# Reading a minibinder interface on a scallop fatty acid-binding protein

A phenylalanine set in an acidic loop is the most distinctive residue of this site, which also takes in a helix and a stretch of β-strand. The target is a heart-like fatty acid-binding protein from the scallop family, Pectinidae, and the sequence may cover just one domain.

Target sequence: MSNGFIGTWIGTKKCGESEGFDDYCKEMKTATDIVDGFRAVTLGLTYTQMDDGQIEICVLSDGNNVKTTVFRPGVEYDSEGFDGKMYKILTTIDGNTSKENSIPVEKFHQGTTTMRTIENGTMHVESSSNANPSITMKYTMDRK

Starting design, a 91-residue minibinder: MKRKITIEELAKELKKAKNLDDVIRILKELGLEVKLREKKNPNRSYIWARVRLDDGEAVYINVYRKGGKLIITIFDPARGRIIVIELEDER

Here is the predicted structure of the unmutated complex.
């Protein structure tokens, strides 16, 4: 099964310019200083296929790798967010579609679901509150 | 032990590292709390550590290998700031 996400993706807008950014951060109870710091940041992702079937994701901030996560699609893993909170994450990848469910270990909200879909060299990302799905952040990333 | 340190002082100390073990040692010598990631591949090593600075802000240190070099990033999400350190990787 091919993985359409392999490679480097750069956000097409600064985080603060994403549709629904402020409402989403409020719903996720993100600390105000973290929200303000991210407004001007352009995020990126590099997906790399590992020999053992795992996927490596590097999170890029203005093009620089600031976090590396390794996981097996379909297997839950723990990850610390940039807010200092721990999350249980389950990510699946099927060709050009990826679904991620992220739930805080401390349960200060009911988690988030992120859908990533690749179309014509652009990744469309939608992150929604599990408790209130109408609260959704949307943005795009271009393959670099 | 809490130690007050600026992001610039942290970067200066980390520039002294020659390899991944040095990075770990330097952080511990500074008295900083380090959460190390599990290594999944012997040819690839990862450190991700949360470090609280003297002004109470937290920054994140990511260490990885690229192109025969050891790369250290210090990311301050509250200020949207990043410092990148490129070092030769002496094994």
């Amino acid at each position: 099964m091919s993985n359409g996400f392999i490679g480097t993706w750069i956000g097409t807008k600064k985080c603060g310019e994403s549709e629904g950014f402020d409402d989403y951060c409020k719903e996720m109870k993100t600390a105000t200083d973290i929200v303000d710091g991210f407004r001007a940041v352009t995020l990126g992702l590099t997906y790399t296929q590992m020999d053992d079937g795992q996927i490596e994701i590097c999170v890029l901030s203005d093009g620089n790798n600031v976090k590396t996560t390794v996981f097996r699609p379909g297997v839950e893993y723990d990850s610390e967010g940039f807010d200092g909170k721990m999350y249980k994450i389950l990510t699946t990848i099927d060709g050009n579609t990826s679904k991620e469910n992220s739930i805080p270990v401390e349960k200060f909200h009911q988690g988030t679901t992120t859908m990533r879909t690749i179309e014509n060299g652009t990744m469309h990302v939608e992150s929604s509150s599990n408790a209130n799905p109408s609260i959704t952040m949307k943005y795009t990333m271009d393959r670099k | 032990m809490k130690r007050k340190i600026t992001i610039e002082e942290l970067a200066k100390e980390l520039k002294k590292a020659k390899n991944l073990d040095d990075v770990i040692r330097i952080l511990k010598e500074l008295g900083l709390e380090v959460k190390l990631r599990e290594k999944k591949n012997p040819n690839r090593s990862y450190i991700w550590a949360r470090v609280r600075l003297d002004d109470g802000e937290a920054v994140y240190i990511n260490v990885y290998r690229k192109g025969g070099k050891l790369i250290i990033t210090i990311f301050d999400p509250a200020r949207g700031r990043i410092i990148v350190i490129e070092l030769e990787d002496e094994r």

Every structure and effect described here comes from a computed prediction, not a measurement. The phenylalanine is target Phe82. Each variant is built on, and compared with, the running best, and all replacements are in the binder.

## The binder's long loop and the target strand

Asn41Ser alters a loop residue that only grazes target Met50. It probably makes no difference to predicted binding and is not kept. Serine brushes target Met50 and Glu56, so either small polar residue seems peripheral.

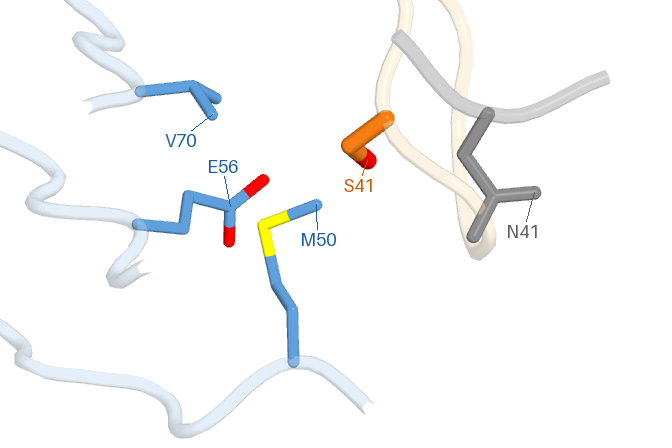
Asn41Ser beside target Met50, Glu56 and Val70, with the old side chain gray, the new one orange and target residues blue. Here and below, any dashes link polar atoms that lie close in one sampled model; the text counts only contacts that most of the models share.

Asn62Ile replaces a strand residue that hydrogen-bonds to both backbone and side chain of target Asn65 and lies against Val66 and Lys67. It seems highly unfavorable to predicted binding and is dropped. No reliable pose emerges. Isoleucine's branched hydrocarbon cannot reproduce the amide's hydrogen bonds, which likely help hold the binder in register.

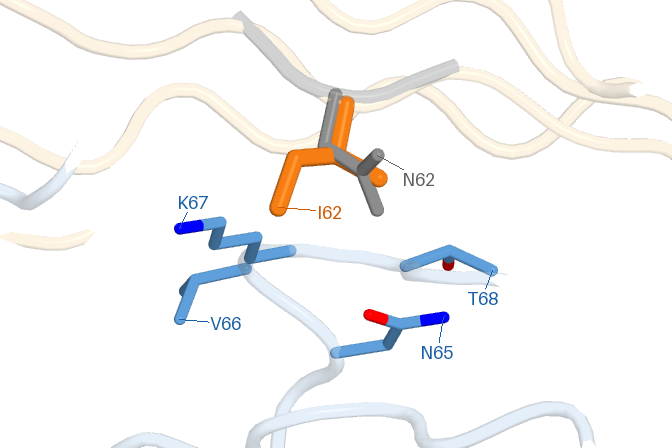
Asn62Ile, laid onto the earlier design's pose, with target Asn65, Val66, Lys67 and Thr68.

Lys39Ile/Pro42Ser/Ile85Leu changes two loop residues and a strand residue, none in steady contact with the target. This variant's predicted binding outperforms the running best, and all three replacements are carried forward. Ile39 now rests on target Val70, while the other two remain out of contact. The hydrophobic pairing is a plausible explanation, though it is not tested alone.

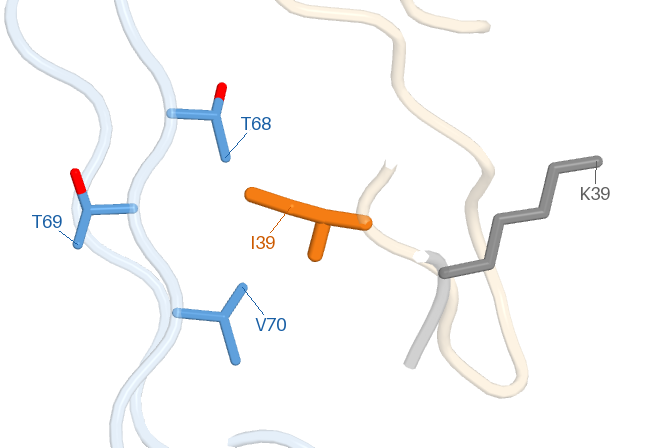
Lys39Ile with target Thr68, Thr69 and Val70.

## Around target Phe82

Tyr60Ala removes a ring that leans on target Phe82, from a residue hydrogen-bonded to the backbone of Gly81, Phe82 and Gly84. The modelled binder is no more or less sticky, so tyrosine stays. Alanine still touches Phe82, and binder Asn62 gains a hydrogen bond to the backbone of target Thr68, perhaps offsetting those lost.

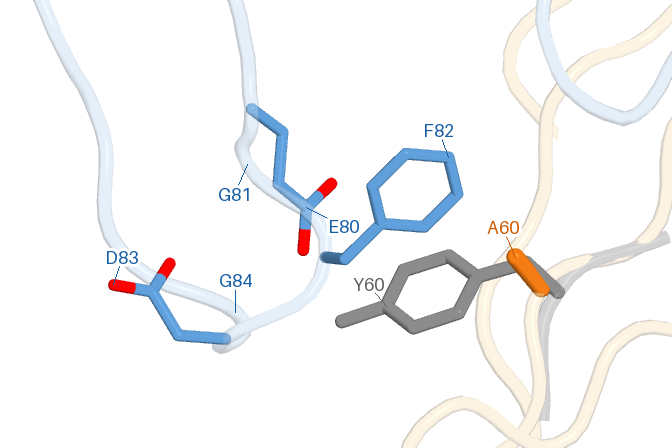
Tyr60Ala with target residues Glu80 through Gly84.

Ala78Tyr enlarges a loop residue that sits against target Asp33. Carrying it, the predicted complex appears far less stable, and it is rejected. The binder finds no dependable placement, suggesting too little room for a ring beside the target helix.

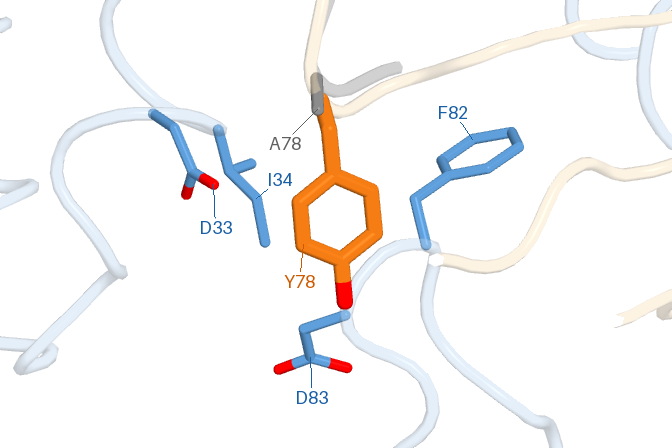
Ala78Tyr with target Asp33, Ile34, Phe82 and Asp83.

## Across the binder's sheet and flanking loops

Arg44Ser/Asn62Glu/Pro77Val alters Arg44's salt bridge to target Glu56, Asn62's hydrogen bonds to target Asn65, and Pro77's contact with target Phe38 and Phe82. The combination is predicted to impair binding severely and is discarded. The pose becomes uncertain. Glutamate is longer than asparagine and lacks its amide donor, making it a suspect given the Asn62Ile result, but the other replacements may contribute.

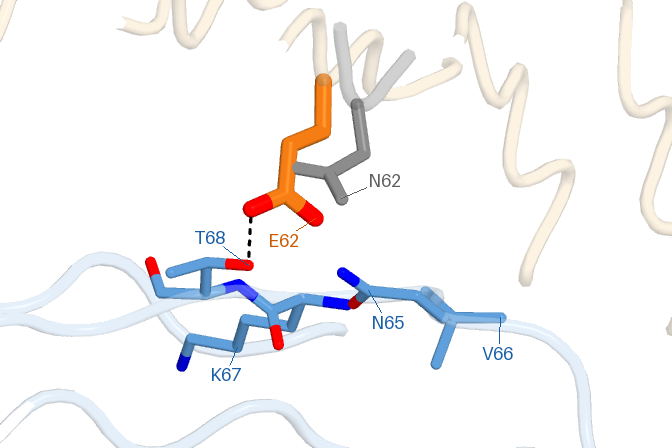
Asn62Glu with target Asn65, Val66, Lys67 and Thr68.

Tyr60Asp/Gly80Val/Ile82Pro changes the tyrosine at the target's Phe82 loop, a glycine skimming target Gly37 and Val41, and an isoleucine touching target Ser61, Asn64 and Val66. The set seems strongly unfavorable to predicted binding and is not kept. No trustworthy complex forms. Aspartate would bring negative charge near an acidic loop, valine could crowd the glycine's position, and proline could disrupt a strand; these possibilities cannot be separated.

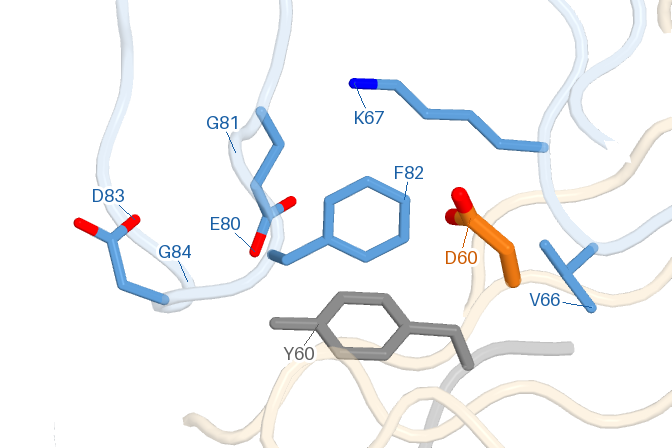
Tyr60Asp with target Val66, Lys67 and Glu80 through Gly84.

Arg44Phe/Arg50Tyr/Tyr64His replaces arginines that form salt bridges with target Glu56 and Glu80, respectively, and a tyrosine resting on target Asn65. Its computed binding falls far short of the running best, which stands. Again the placement is unresolved. Removing both positive charges from opposite these glutamates may be costly, although histidine could also matter.

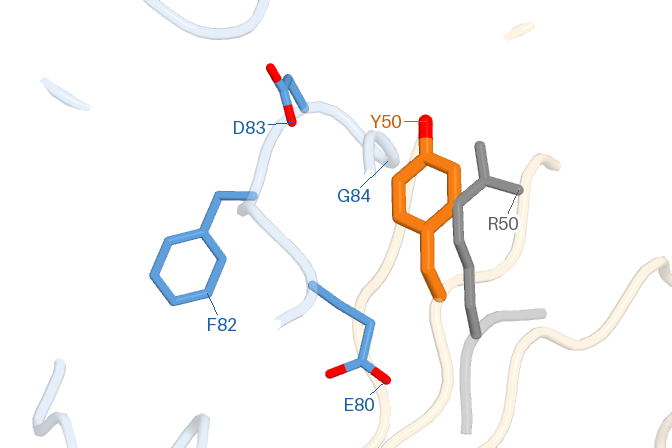
Arg50Tyr with target Glu80, Phe82, Asp83 and Gly84.

## The rim near target Thr68 and Asn64

Arg37Ser/Ser42Asn/Tyr46Gln involves an arginine grazing target Thr68 through Val70, a serine without steady contact, and a tyrosine lying on Thr68. It renders the modelled binder less sticky and is set aside. Ser37 has no steady partner, Asn42 reaches target Met50, and Gln46 only brushes target Glu56, Asn65 and Thr68. Losing the ring's broad contact may outweigh the gain at Met50.

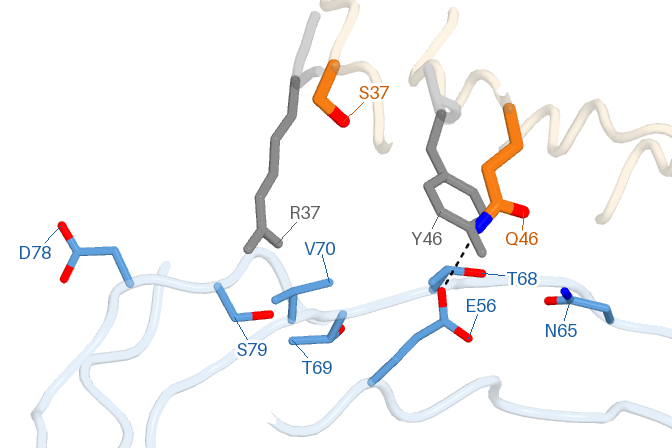
Tyr46Gln and Arg37Ser with target Glu56, Asn65, Thr68, Thr69, Val70, Asp78 and Ser79.

Arg37His changes that same lightly engaged arginine by itself. The predicted complex appears more stable, and this becomes the running best. Histidine hydrogen-bonds to target Glu80, while binder Tyr60 loses its bond to the target Phe82 backbone. A compact donor may suit this spot better than a long, flexible one.

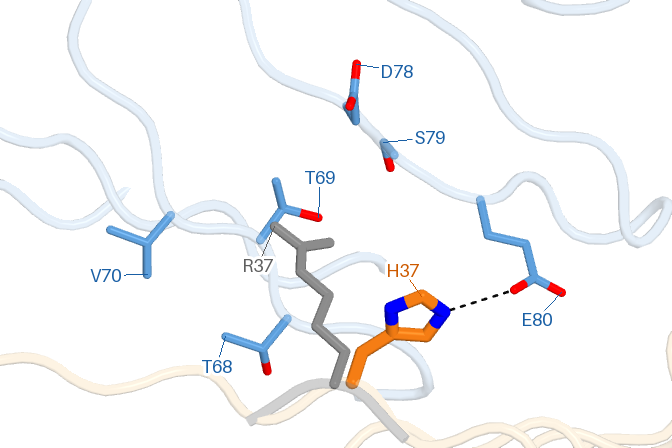
Arg37His with target Thr68 through Val70 and Asp78 through Glu80.

Ile82Thr alters a binder strand residue resting on target Asn64. It is predicted to improve binding and is carried forward. Threonine keeps that contact, and binder Ile39 loses one with target Thr68. The contacts do not explain the gain, though threonine retains a strand-friendly branched shape while offering a more polar neighbor to asparagine.

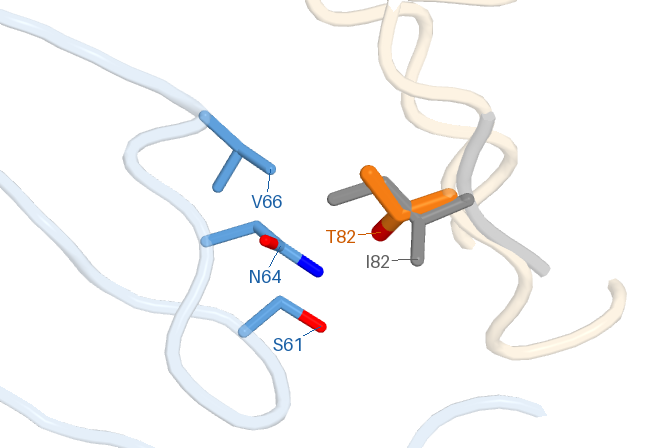
Ile82Thr with target Ser61, Asn64 and Val66.

## The patch at target Phe38, Val66 and Phe82

Lys35Arg/Tyr60Ala/Pro77Ile changes a lysine grazing target Glu80 and Met86, the tyrosine bonded to the backbone of target Gly81 and Gly84, and the proline against target Phe38 and Phe82. It seems favorable to predicted binding, and all three join the running best. Arg35 has no steady contact, Ala60 touches target Phe82, and Ile77 meets target Ile34 and Phe82. Binder Arg50 trades its Glu80 salt bridge for a hydrogen bond to the Phe82 backbone and contact with Asp83, while binder Ile39 reaches target Met50. Since Tyr60Ala alone was neutral earlier, Ile77's hydrophobic fit is an attractive explanation, but it is not isolated.

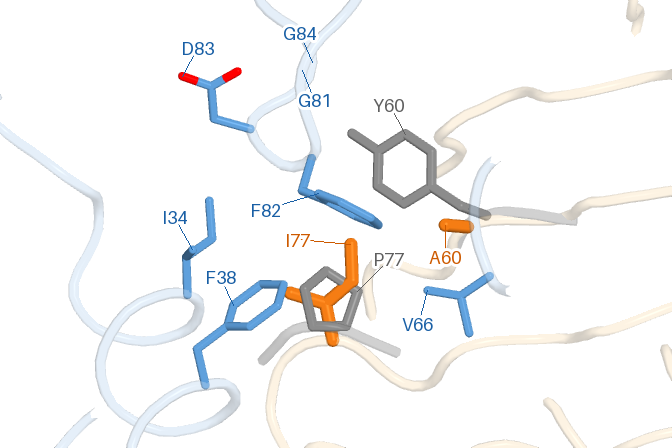
Pro77Ile and Tyr60Ala with target Ile34, Phe38, Val66 and Gly81 through Gly84.

Trp48Val/Ile77Gly/Gly80Asn changes that isoleucine, a glycine skimming target Gly37, Val41, Ser61 and Asp62, and a tryptophan that hydrogen-bonds to the target Val66 backbone and touches Lys67, Glu80 and Phe82. Its predicted binding greatly underperforms the running best, so it is dropped. No credible pose remains. Stripping two hydrophobic side chains from around Phe82 likely hurts, and asparagine may add crowding.

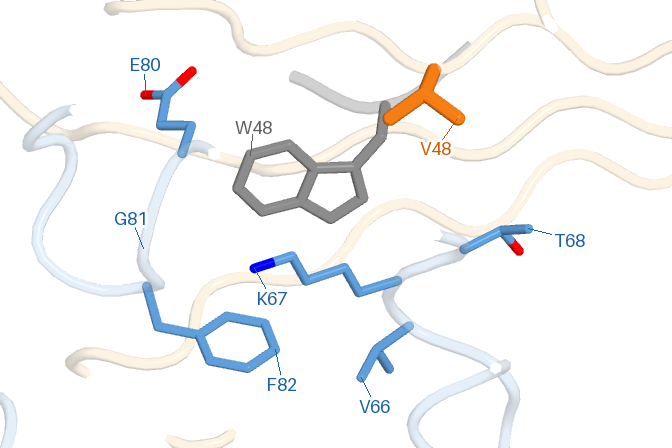
Trp48Val with target Val66, Lys67, Thr68, Glu80, Gly81 and Phe82.

Phe75Ile replaces a ring nestled among target Phe38, Ser61, Val66 and Phe82. The modelled binder becomes much less sticky, and phenylalanine stays. Isoleucine reaches only Val66, which binder Thr82 no longer touches, and a new salt bridge from binder Arg35 to target Glu80 does not compensate. Hydrophobicity alone seems insufficient: this position likely needs a ring's reach and flat face.

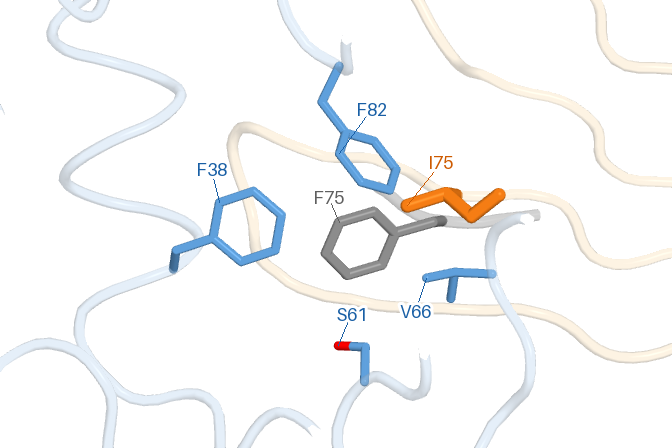
Phe75Ile with target Phe38, Ser61, Val66 and Phe82.

## An outlying loop and the binder's sheet

Leu32Lys alters a loop residue with no steady target contact. The predicted complex appears as stable as the running best, and the replacement is not kept. Lysine also stays clear of the target, likely explaining the tolerance. Elsewhere, binder Arg35 and His37 engage target Glu80 and Ile39 leaves target Met50, with no net effect.

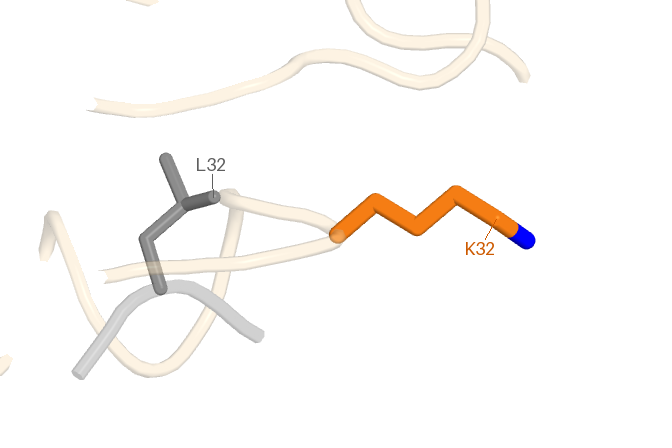
Leu32Lys, with the old binder laid onto the new pose and no target residue close enough to draw.

Arg50Phe/Tyr64Trp/Thr73Val replaces the arginine along target Phe82 through Gly84, the tyrosine on target Asn65, and a threonine hydrogen-bonded to that asparagine's backbone. It probably makes no difference to computed binding and is not adopted. Phe50 touches target Ile34 and Phe82 through Gly84, Trp64 stays on Asn65, and Val73 meets target Val66. Among other shifts, binder Arg52 gains a salt bridge to target Asp33 and Asn62 loses its bond to the Thr68 backbone. New contacts may balance lost hydrogen bonds. Position 50 can evidently hold a ring, so that alone is unlikely to explain the earlier Arg44Phe/Arg50Tyr/Tyr64His result.

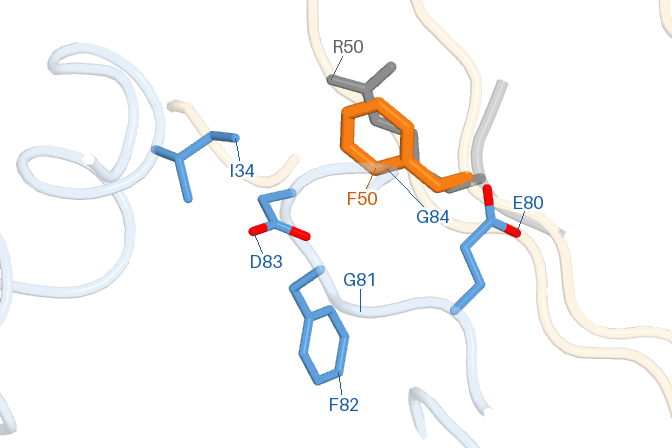
Arg50Phe with target Ile34 and Glu80 through Gly84.

## What this target wants

The overall best carries Lys35Arg/Arg37His/Lys39Ile/Pro42Ser/Tyr60Ala/Pro77Ile/Ile82Thr/Ile85Leu. It is predicted to bind far better than the starting design, with a confidently modelled interface.

Final design: MKRKITIEELAKELKKAKNLDDVIRILKELGLEVRLHEIKNSNRSYIWARVRLDDGEAVAINVYRKGGKLIITIFDIARGRTIVLELEDER

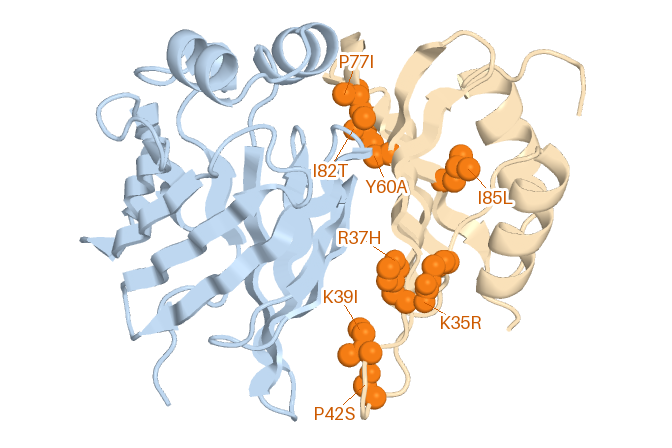
The final complex, with the target pale blue, the binder pale orange and side chains that differ from the start as orange spheres.

The predictions favor a hydrophobic cluster around target Phe82 beside hydrogen bonds to the target strand at Asn65 through Thr68. The clearest requirements are an aromatic ring at binder position 75, asparagine at 62 and a small residue at 78. Histidine at 37 and threonine at 82 each help individually, although His37's bond to target Glu80 comes and goes.

Evidence from combined replacements, which is less certain, favors keeping binder Trp48 against the target strand and Phe82, Tyr46 on target Thr68, Arg44 opposite target Glu56, hydrophobic side chains at 39 and 77, and Gly80. Binder positions 32 and 41 tolerate the replacements tried, position 60 accepts alanine, and positions 50, 64 and 73 accept more hydrophobic residues together.

The predictions argue against trading away Phe75's ring or Asn62's amide and against adding bulk at 78. More tentatively, they discourage proline in the strand at binder position 82 and negative charge facing the target's acidic Phe82 loop.